# Reading the interface between a minibinder and a NUDIX hydrolase

A tryptophan on one strand of the target, a bacterial NUDIX hydrolase, offers its broad ring to two helices of a 70-residue minibinder. All the structures and binding outcomes discussed here come from computation rather than measurement.

Target sequence: MTESSGADRADARGSAVPQPGLSRDSGDAWVHAPDGRRYWGRFGAAGLLVHHRRLGVLLQHRAVWSHFGDTWGLPGGARHENETAIEAALREAREEAGVPAHLVQLKFTSLFDLGFWSYTTVVVEAMEEFEPVISDQESIALRWVSADAVTALALHPGFASSWPALRGRLG

Starting binder: LAGLSNAEIARRFMVMVEHAPASEENFSDELWELVDRFWEAPDSAKGPEEEELAYRGKKKYKDKYSDNPW

Structure prediction before any mutation:
């Protein structure tokens, strides 16, 4: 991406997201790496991997127009100020996929840490079946995929790199 | 863009992201004006609907123009 200096003006420094009570920093901003790459989330990012013993894992088919479009990955996004990675992953999954937080239980987390930025995969077990809901324009589909079938899909690069370790820990 | 409400700006922005060039370096000055207006709109002028549109628009933009594997 080439307009990063100009994009400083387009940086998401505001509290543009819905906020309870007083305004707080949404974290919607680029973090610039030394190599010039941009990572989304002033406070890092998090995504939710929902596992169900019979249905497999819940995956999101990304819109064709998005970066790495037409790939499968996890719902997620930037953490808000003072939000834990677990809270952020659950919030994003509710908003993007309709995941009901009270029907899942934490299994473990997996951290990808660059020092200046991080991504946390929050892995939960679904205690009941639920119907996922496409609730944003970033998704073509939401699908339960058996753990053994995940690598047959075109995967978002971050998720693809994480999957072998995540799969091993799912049991 | 002069005279448009924050909500009208947000709606245009959401449509713009789907149809904009794949690289920000190819944005016209007019497109950059829309982006600038959208990102820097004052927080205090927003209602609940405008806040939701702004949130969705920013997510859509970063989903398209992120330049890393995450």
């Amino acid at each position: 991406m080439t307009e990063s200096s100009g994009a400083d003006r387009a940086d998401a420094r505001g509290s543009a997201v819905p906020q309870p009570g007083l305004s707080r920093d949404s974290g919607d901003a680029w973090v610039h790496a030394p190599d010039g790459r941009r990572y989304w989330g002033r406070f890092g990012a998090a995504g939710l991997l929902v596992h169900h013993r019979r249905l497999g894992v819940l995956l999101q088919h990304r819109a064709v127009w998005s970066h790495f479009g037409d790939t499968w990955g996890l719902p997620g996004g930037a953490r808000h100020e003072n939000e834990t990675a677990i809270e952020a992953a659950l919030r994003e999954a509710r908003e993007e996929a309709g995941v009901p937080a009270h029907l899942v239980q934490l299994k473990f987390t997996s951290l990808f840490d660059l020092g200046f930025w991080s991504y946390t995969t929050v892995v939960v077990e679904a205690m009941e079946e639920f119907e996922p809901v496409i609730s944003d324009q970033e998704s073509i589909a939401l699908r339960w995929v058996s753990a053994d079938a995940v690598t047959a899909l075109a995967l978002h690069p971050g998720f693809a790199s994480s999957w072998p370790a995540l799969r091993g820990r799912l049991g | 863009l002069a005279g448009l409400s924050n909500a009208e700006i947000a709606r245009r922005f959401m449509v713009m992201v789907e149809h904009a060039p794949a690289s920000e370096e190819n944005f016209s000055d007019e497109l950059w004006e829309l982006v600038d207006r959208f990102w820097e709109a004052p927080d205090s002028a927003k209602g609940p609907e405008e806040e939701e549109l702004a949130y969705r628009g920013k997510k859509k933009y970063k989903d398209k123009y992120s330049d890393n594997p995450w």

That tryptophan is target W40. Target residues are always labelled as such, and all others belong to the binder. Each design is compared with its parent, the best design up to that point.

## The helices and the tail

Problem: W32, in helix 2, has no steady target contact. Could W32→R give the binder a tighter hold?

Solution: No, the predicted hold stays similar, and the parent is kept. The binder shifts position, but arginine finds no lasting partner either.

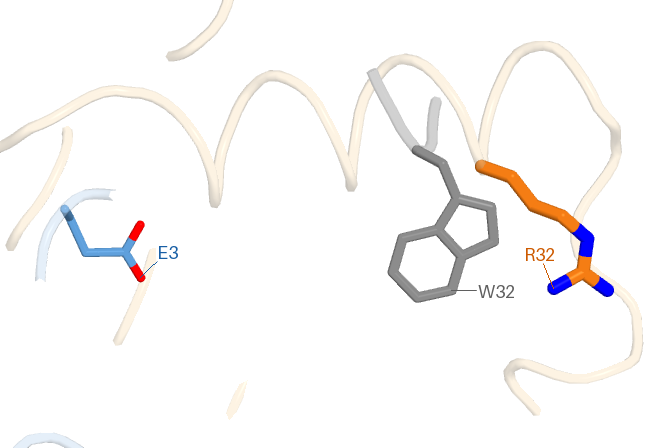
W32→R is shown with target E3, with the old side chain gray, the new one orange and the target residue blue. In every panel, a dashed line is a polar contact in that particular model; the text counts only contacts that most of the models share.

Problem: E52, in helix 3, also lacks a regular target partner. Which way, if any, does E52→L move binding?

Solution: Downward: predicted binding deteriorates. The binder cannot be placed reliably, and the contacts do not explain why.

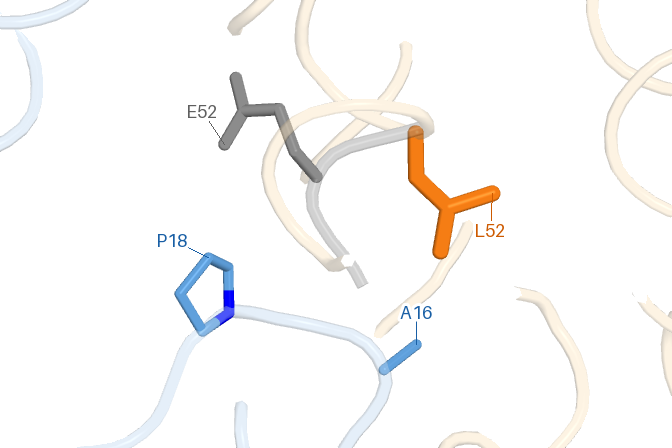
E52→L is shown with target A16 and P18.

Problem: N68, in the tail loop, rests against target Y39. Where does N68→P land relative to the parent?

Solution: Below it in the prediction, with no dependable placement. Proline restricts the backbone and lacks an amide hydrogen, which may suit this loop poorly.

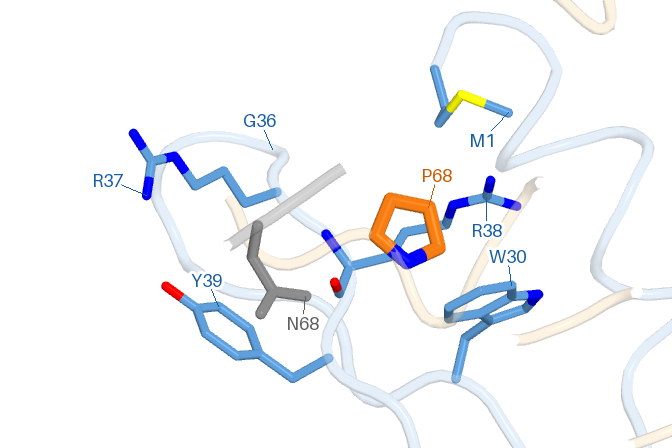
N68→P is shown with target W30, R37, R38 and Y39.

Problem: E51, in helix 3, has no steady target contact, while the terminal W70 lies against target F112, Y119 and G158. Could E51→G/W70→F tighten the hold?

Solution: Yes, a tighter hold is predicted, and this design becomes the parent. G51 stays unengaged, F70 keeps the old partners and adds target F159, and P69 now meets target F112. The smaller ring may fit this aromatic patch better, though neither mutation is tested alone.

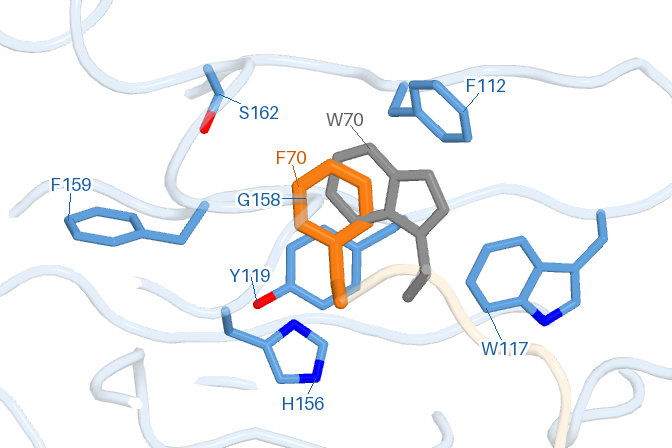
W70→F is shown with target F112, Y119, G158 and F159.

## The end of helix 3 and the flanking salt bridges

Problem: K64, in helix 3, leans on target W65. In which direction, if any, does K64→R change binding?

Solution: Downward: computed binding deteriorates. Yet R64 touches target W65 and S66, hydrogen-bonds to the backbone of target W65, and bonds through its own backbone to target H67. These added contacts leave the decline unexplained.

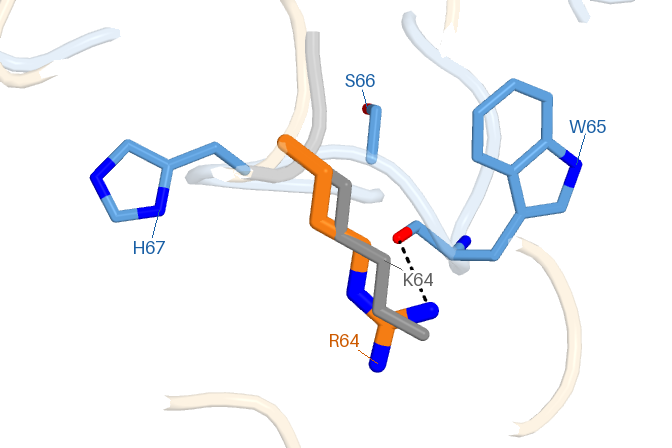
K64→R is shown with target W65, S66 and H67.

Problem: D36, in helix 2, forms a salt bridge with target R13, and Y61, in helix 3, sits against target W30. Where does D36→W/Y61→L land?

Solution: Far below the parent in predicted binding, with its position uncertain. Losing the charge pair, the aromatic contact or both could be responsible.

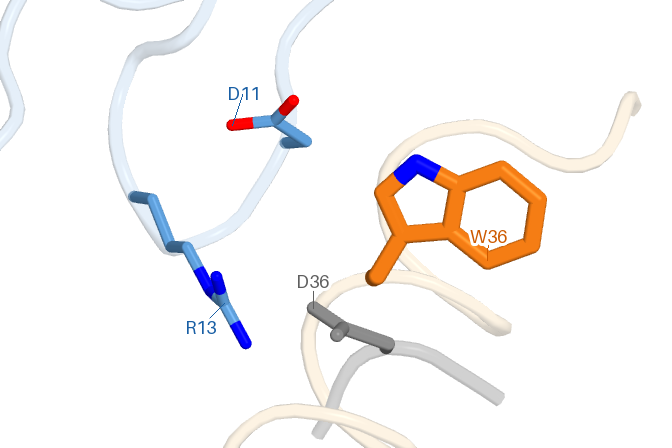
D36→W is shown with target D11 and R13.

Problem: W32 still has no steady partner, and Y65, in helix 3, only grazes target W30 and R38. Could W32→K/Y65→F strengthen the hold?

Solution: No, the modelled hold is looser. K32 finds no partner and F65 grazes the same residues, but the backbone of S66 loses its hydrogen bond to target H67. Either mutation might have nudged the tail.

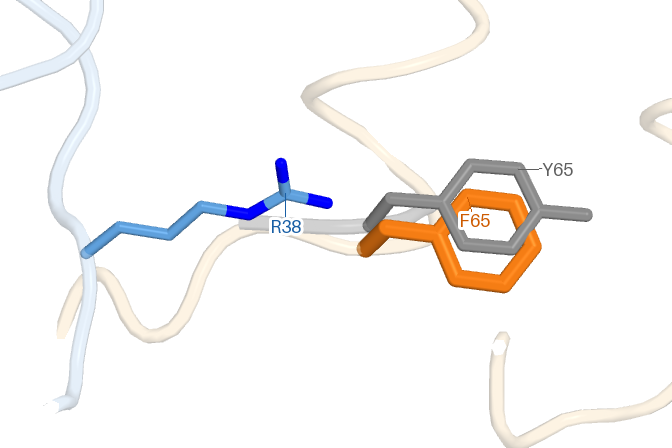
Y65→F is shown with target R38.

Problem: E24, in a loop, forms a salt bridge with target R38, while D43, in helix 2, has no lasting target contact. Which way, if any, does E24→I/D43→Y move binding?

Solution: Sharply downward in the prediction, and no convincing arrangement emerges. Isoleucine cannot pair with arginine's charge, a plausible cause, although D43→Y may contribute.

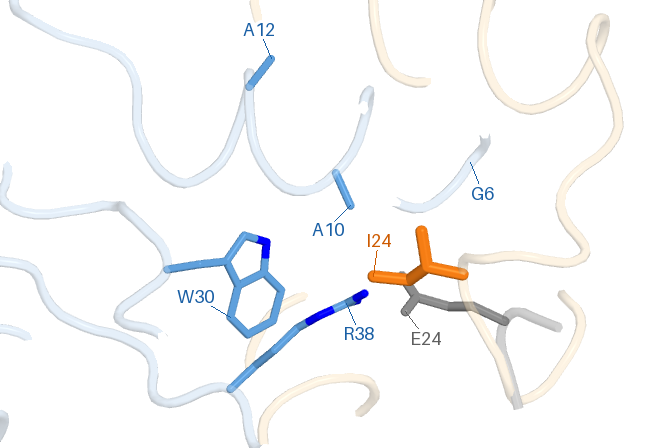
E24→I is shown with target W30 and R38.

## Around the target's tryptophans

Problem: W39, in helix 2, contacts target A10, A12 and W40. D67, in the tail, touches target R37 and hydrogen-bonds to the backbone of target R38. Where does W39→A/D67→Y land?

Solution: Far below the parent, as computed, and without a reliable placement. Alanine removes a large packing surface, and tyrosine may disturb the tail's bonding. Their effects cannot be separated.

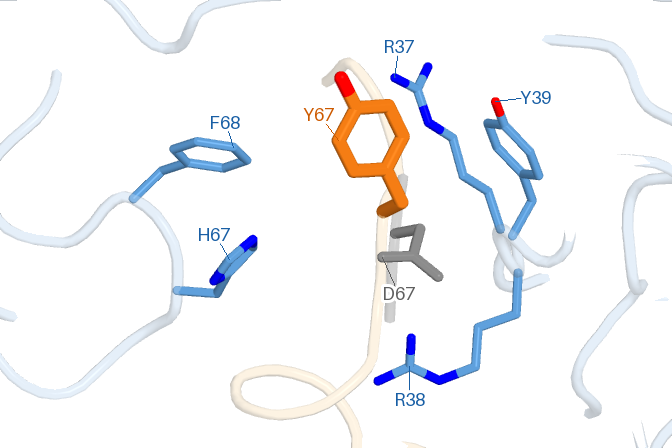
D67→Y is shown with target R37, R38 and Y39.

Problem: K60, in helix 3, lies against target W65. Could K60→D give a tighter hold?

Solution: No, the predicted hold is far looser, and the binder's position becomes doubtful. Aspartate probably cannot replace lysine's long hydrocarbon stem against the ring, and target E138 may repel its charge.

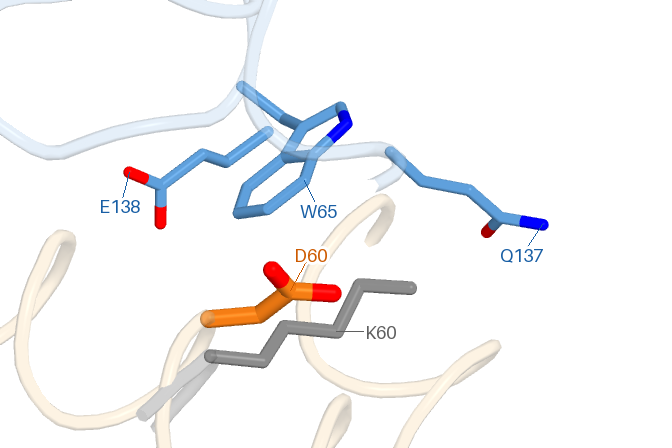
K60→D is shown with target W65, Q137 and E138.

Problem: V35, in helix 2, brushes target A12. N68 now touches target Y39 and W117 and hydrogen-bonds to the backbone of target W40. How does binding respond to V35→A/N68→D?

Solution: Predicted binding falls steeply, with no trustworthy arrangement. Aspartate lacks asparagine's side-chain hydrogen-bond donor, which may matter here, but V35→A could share the blame.

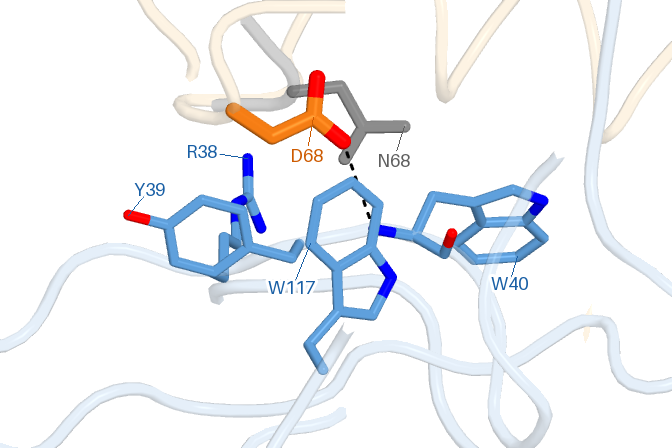
N68→D is shown with target Y39, W40 and W117.

Problem: P42, in helix 2, makes no steady contact with the target. Where does P42→A land?

Solution: Above the parent in predicted binding, so it is carried forward. A42 has no partner either, but W32 now meets target A10, Y55 hydrogen-bonds to target E92, and K59 bonds to the backbone of target G76. P69 loses its backbone bond to target H156. Removing a proline may let the helix settle more favorably.

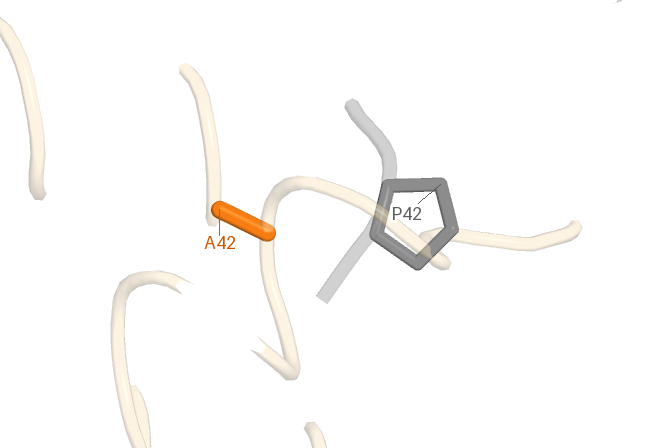
P42→A is shown with no target residue near enough to draw.

Problem: In helix 3, G51 is unengaged and K62 rests on target W30 and W40. Could G51→E/K62→A tighten the hold?

Solution: Yes, the computed hold is tighter, making this the parent. The restored E51 has no steady partner, A62 keeps only target W40, and K59 stops packing against target E96. Nothing in these contacts explains the gain or singles out either mutation.

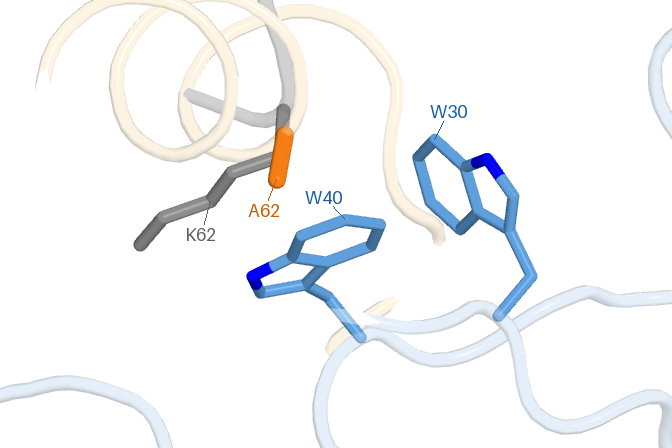
K62→A is shown with target W30 and W40.

## Where helix 3 meets the tail

Problem: In the tail, S66 touches target W30, while N68 meets target W117 and bonds to the backbone of target W40. Which way, if any, does S66→F/N68→M move binding?

Solution: Far downward in the prediction, leaving the placement unresolved. Phenylalanine may crowd the loop, and methionine cannot supply asparagine's side-chain hydrogen bonding. Either could matter.

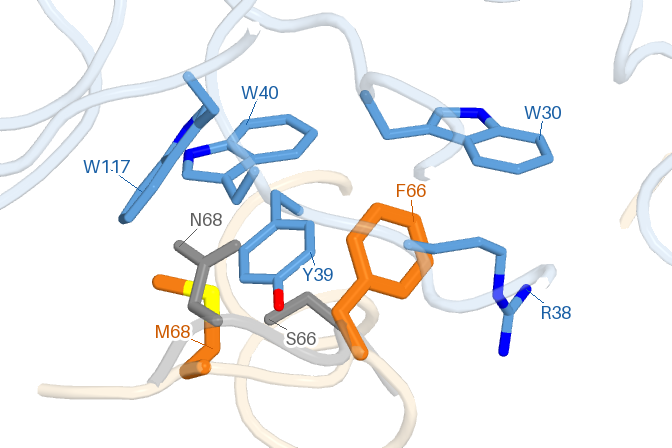
S66→F/N68→M is shown with target W30, W40 and W117.

Problem: D36 now forms salt bridges with target R9 and R13, and Y65 still skims target W30 and R38. Where does D36→P/Y65→R land?

Solution: Far below the parent, as modelled, with no credible docking. Proline removes the negative charge and may distort helix 2, though the part played by R65 is unknown.

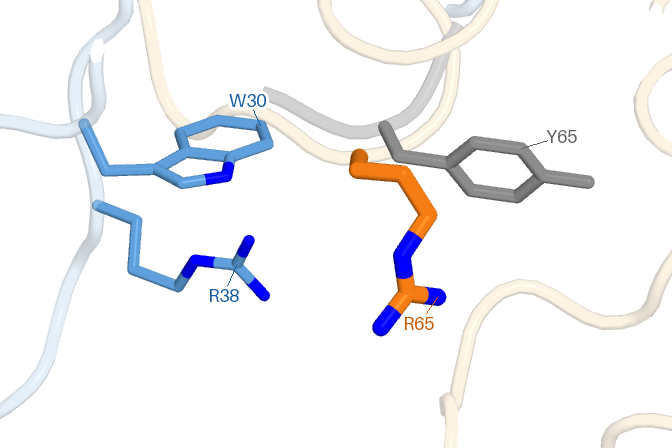
Y65→R is shown with target W30 and R38.

Problem: D63, in helix 3, bonds backbone to backbone with target H67 and sits near the similarly charged target E138. Could D63→K give a tighter hold?

Solution: Yes, a tighter hold is expected, and this becomes the parent. K63 keeps the backbone bond, forms salt bridges with target E96 and E138, lies against target W65 and hydrogen-bonds to the backbone of target G76. K59 gains a salt bridge with target E95. Attraction to this acidic patch probably outweighs repulsion from nearby target R62.

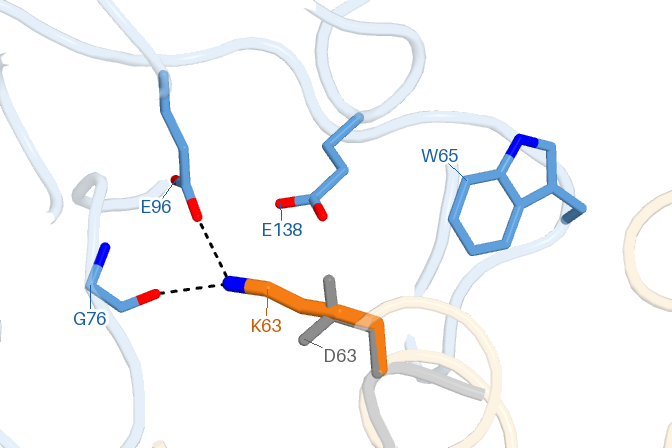
D63→K is shown with target W65, G76, E96 and E138.

Problem: N68 still touches target W117 and bonds to the backbone of target W40, while P69 nestles against target Y39, F112 and W117. In which direction, if any, does N68→P/P69→G change binding?

Solution: Downward: predicted binding deteriorates greatly. P68 contacts target F68 instead, and G69 only brushes target Y39, W117 and Y119. D67 gains packing with target R38, and F70 a backbone bond to target H156, but these apparently cannot offset the lost bond and ring packing.

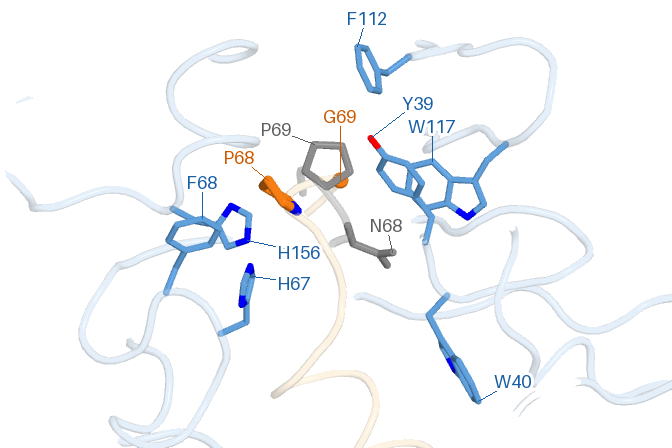
N68→P/P69→G is shown with target Y39, W40, F68, F112 and W117.

## The whole interface

The best design carries P42→A/K62→A/D63→K/W70→F. It is predicted to bind far better than the start, and its interface is modelled with confidence.

Final binder: LAGLSNAEIARRFMVMVEHAPASEENFSDELWELVDRFWEAADSAKGPEEEELAYRGKKKYAKKYSDNPF

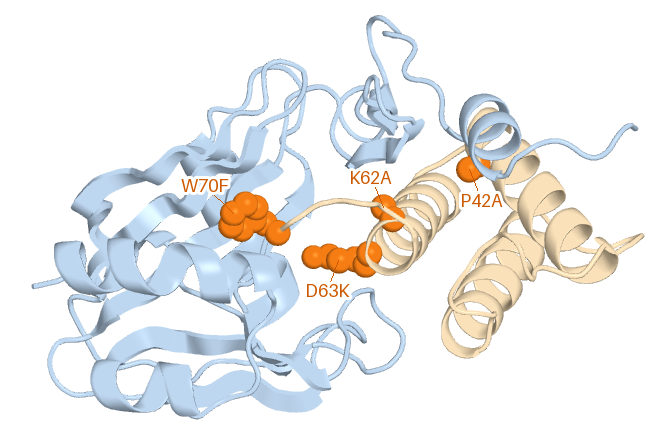
The final complex has the target in pale blue, the binder in pale orange and side chains that differ from the start as orange spheres.

What does this target want from a binder? The predictions favor long, positive side chains on helix 3: K59 and K63 for the acidic patch of target E92, E95, E96 and E138, and K60 and K64 against target W65. Aspartate at 60 or 63 fares worse than lysine, as does even arginine at 64. Negative charge appears suited to E24 and D36, opposite the target's arginines.

The favored design sets aromatic W39 and Y61 against target W40 and W30 respectively, with alanine sufficient at 62 and preferred to proline at 42. Its tail uses small, polar S66, D67 and N68 for hydrogen bonds, then P69 and F70 to cover the aromatic patch around target F112.

The predictions discourage proline at 68 and leucine at 52. More tentatively, since the mutations come in pairs, they also discourage removing the flanking salt bridges, shrinking W39, Y61 or P69, and adding bulk at positions 66 to 68.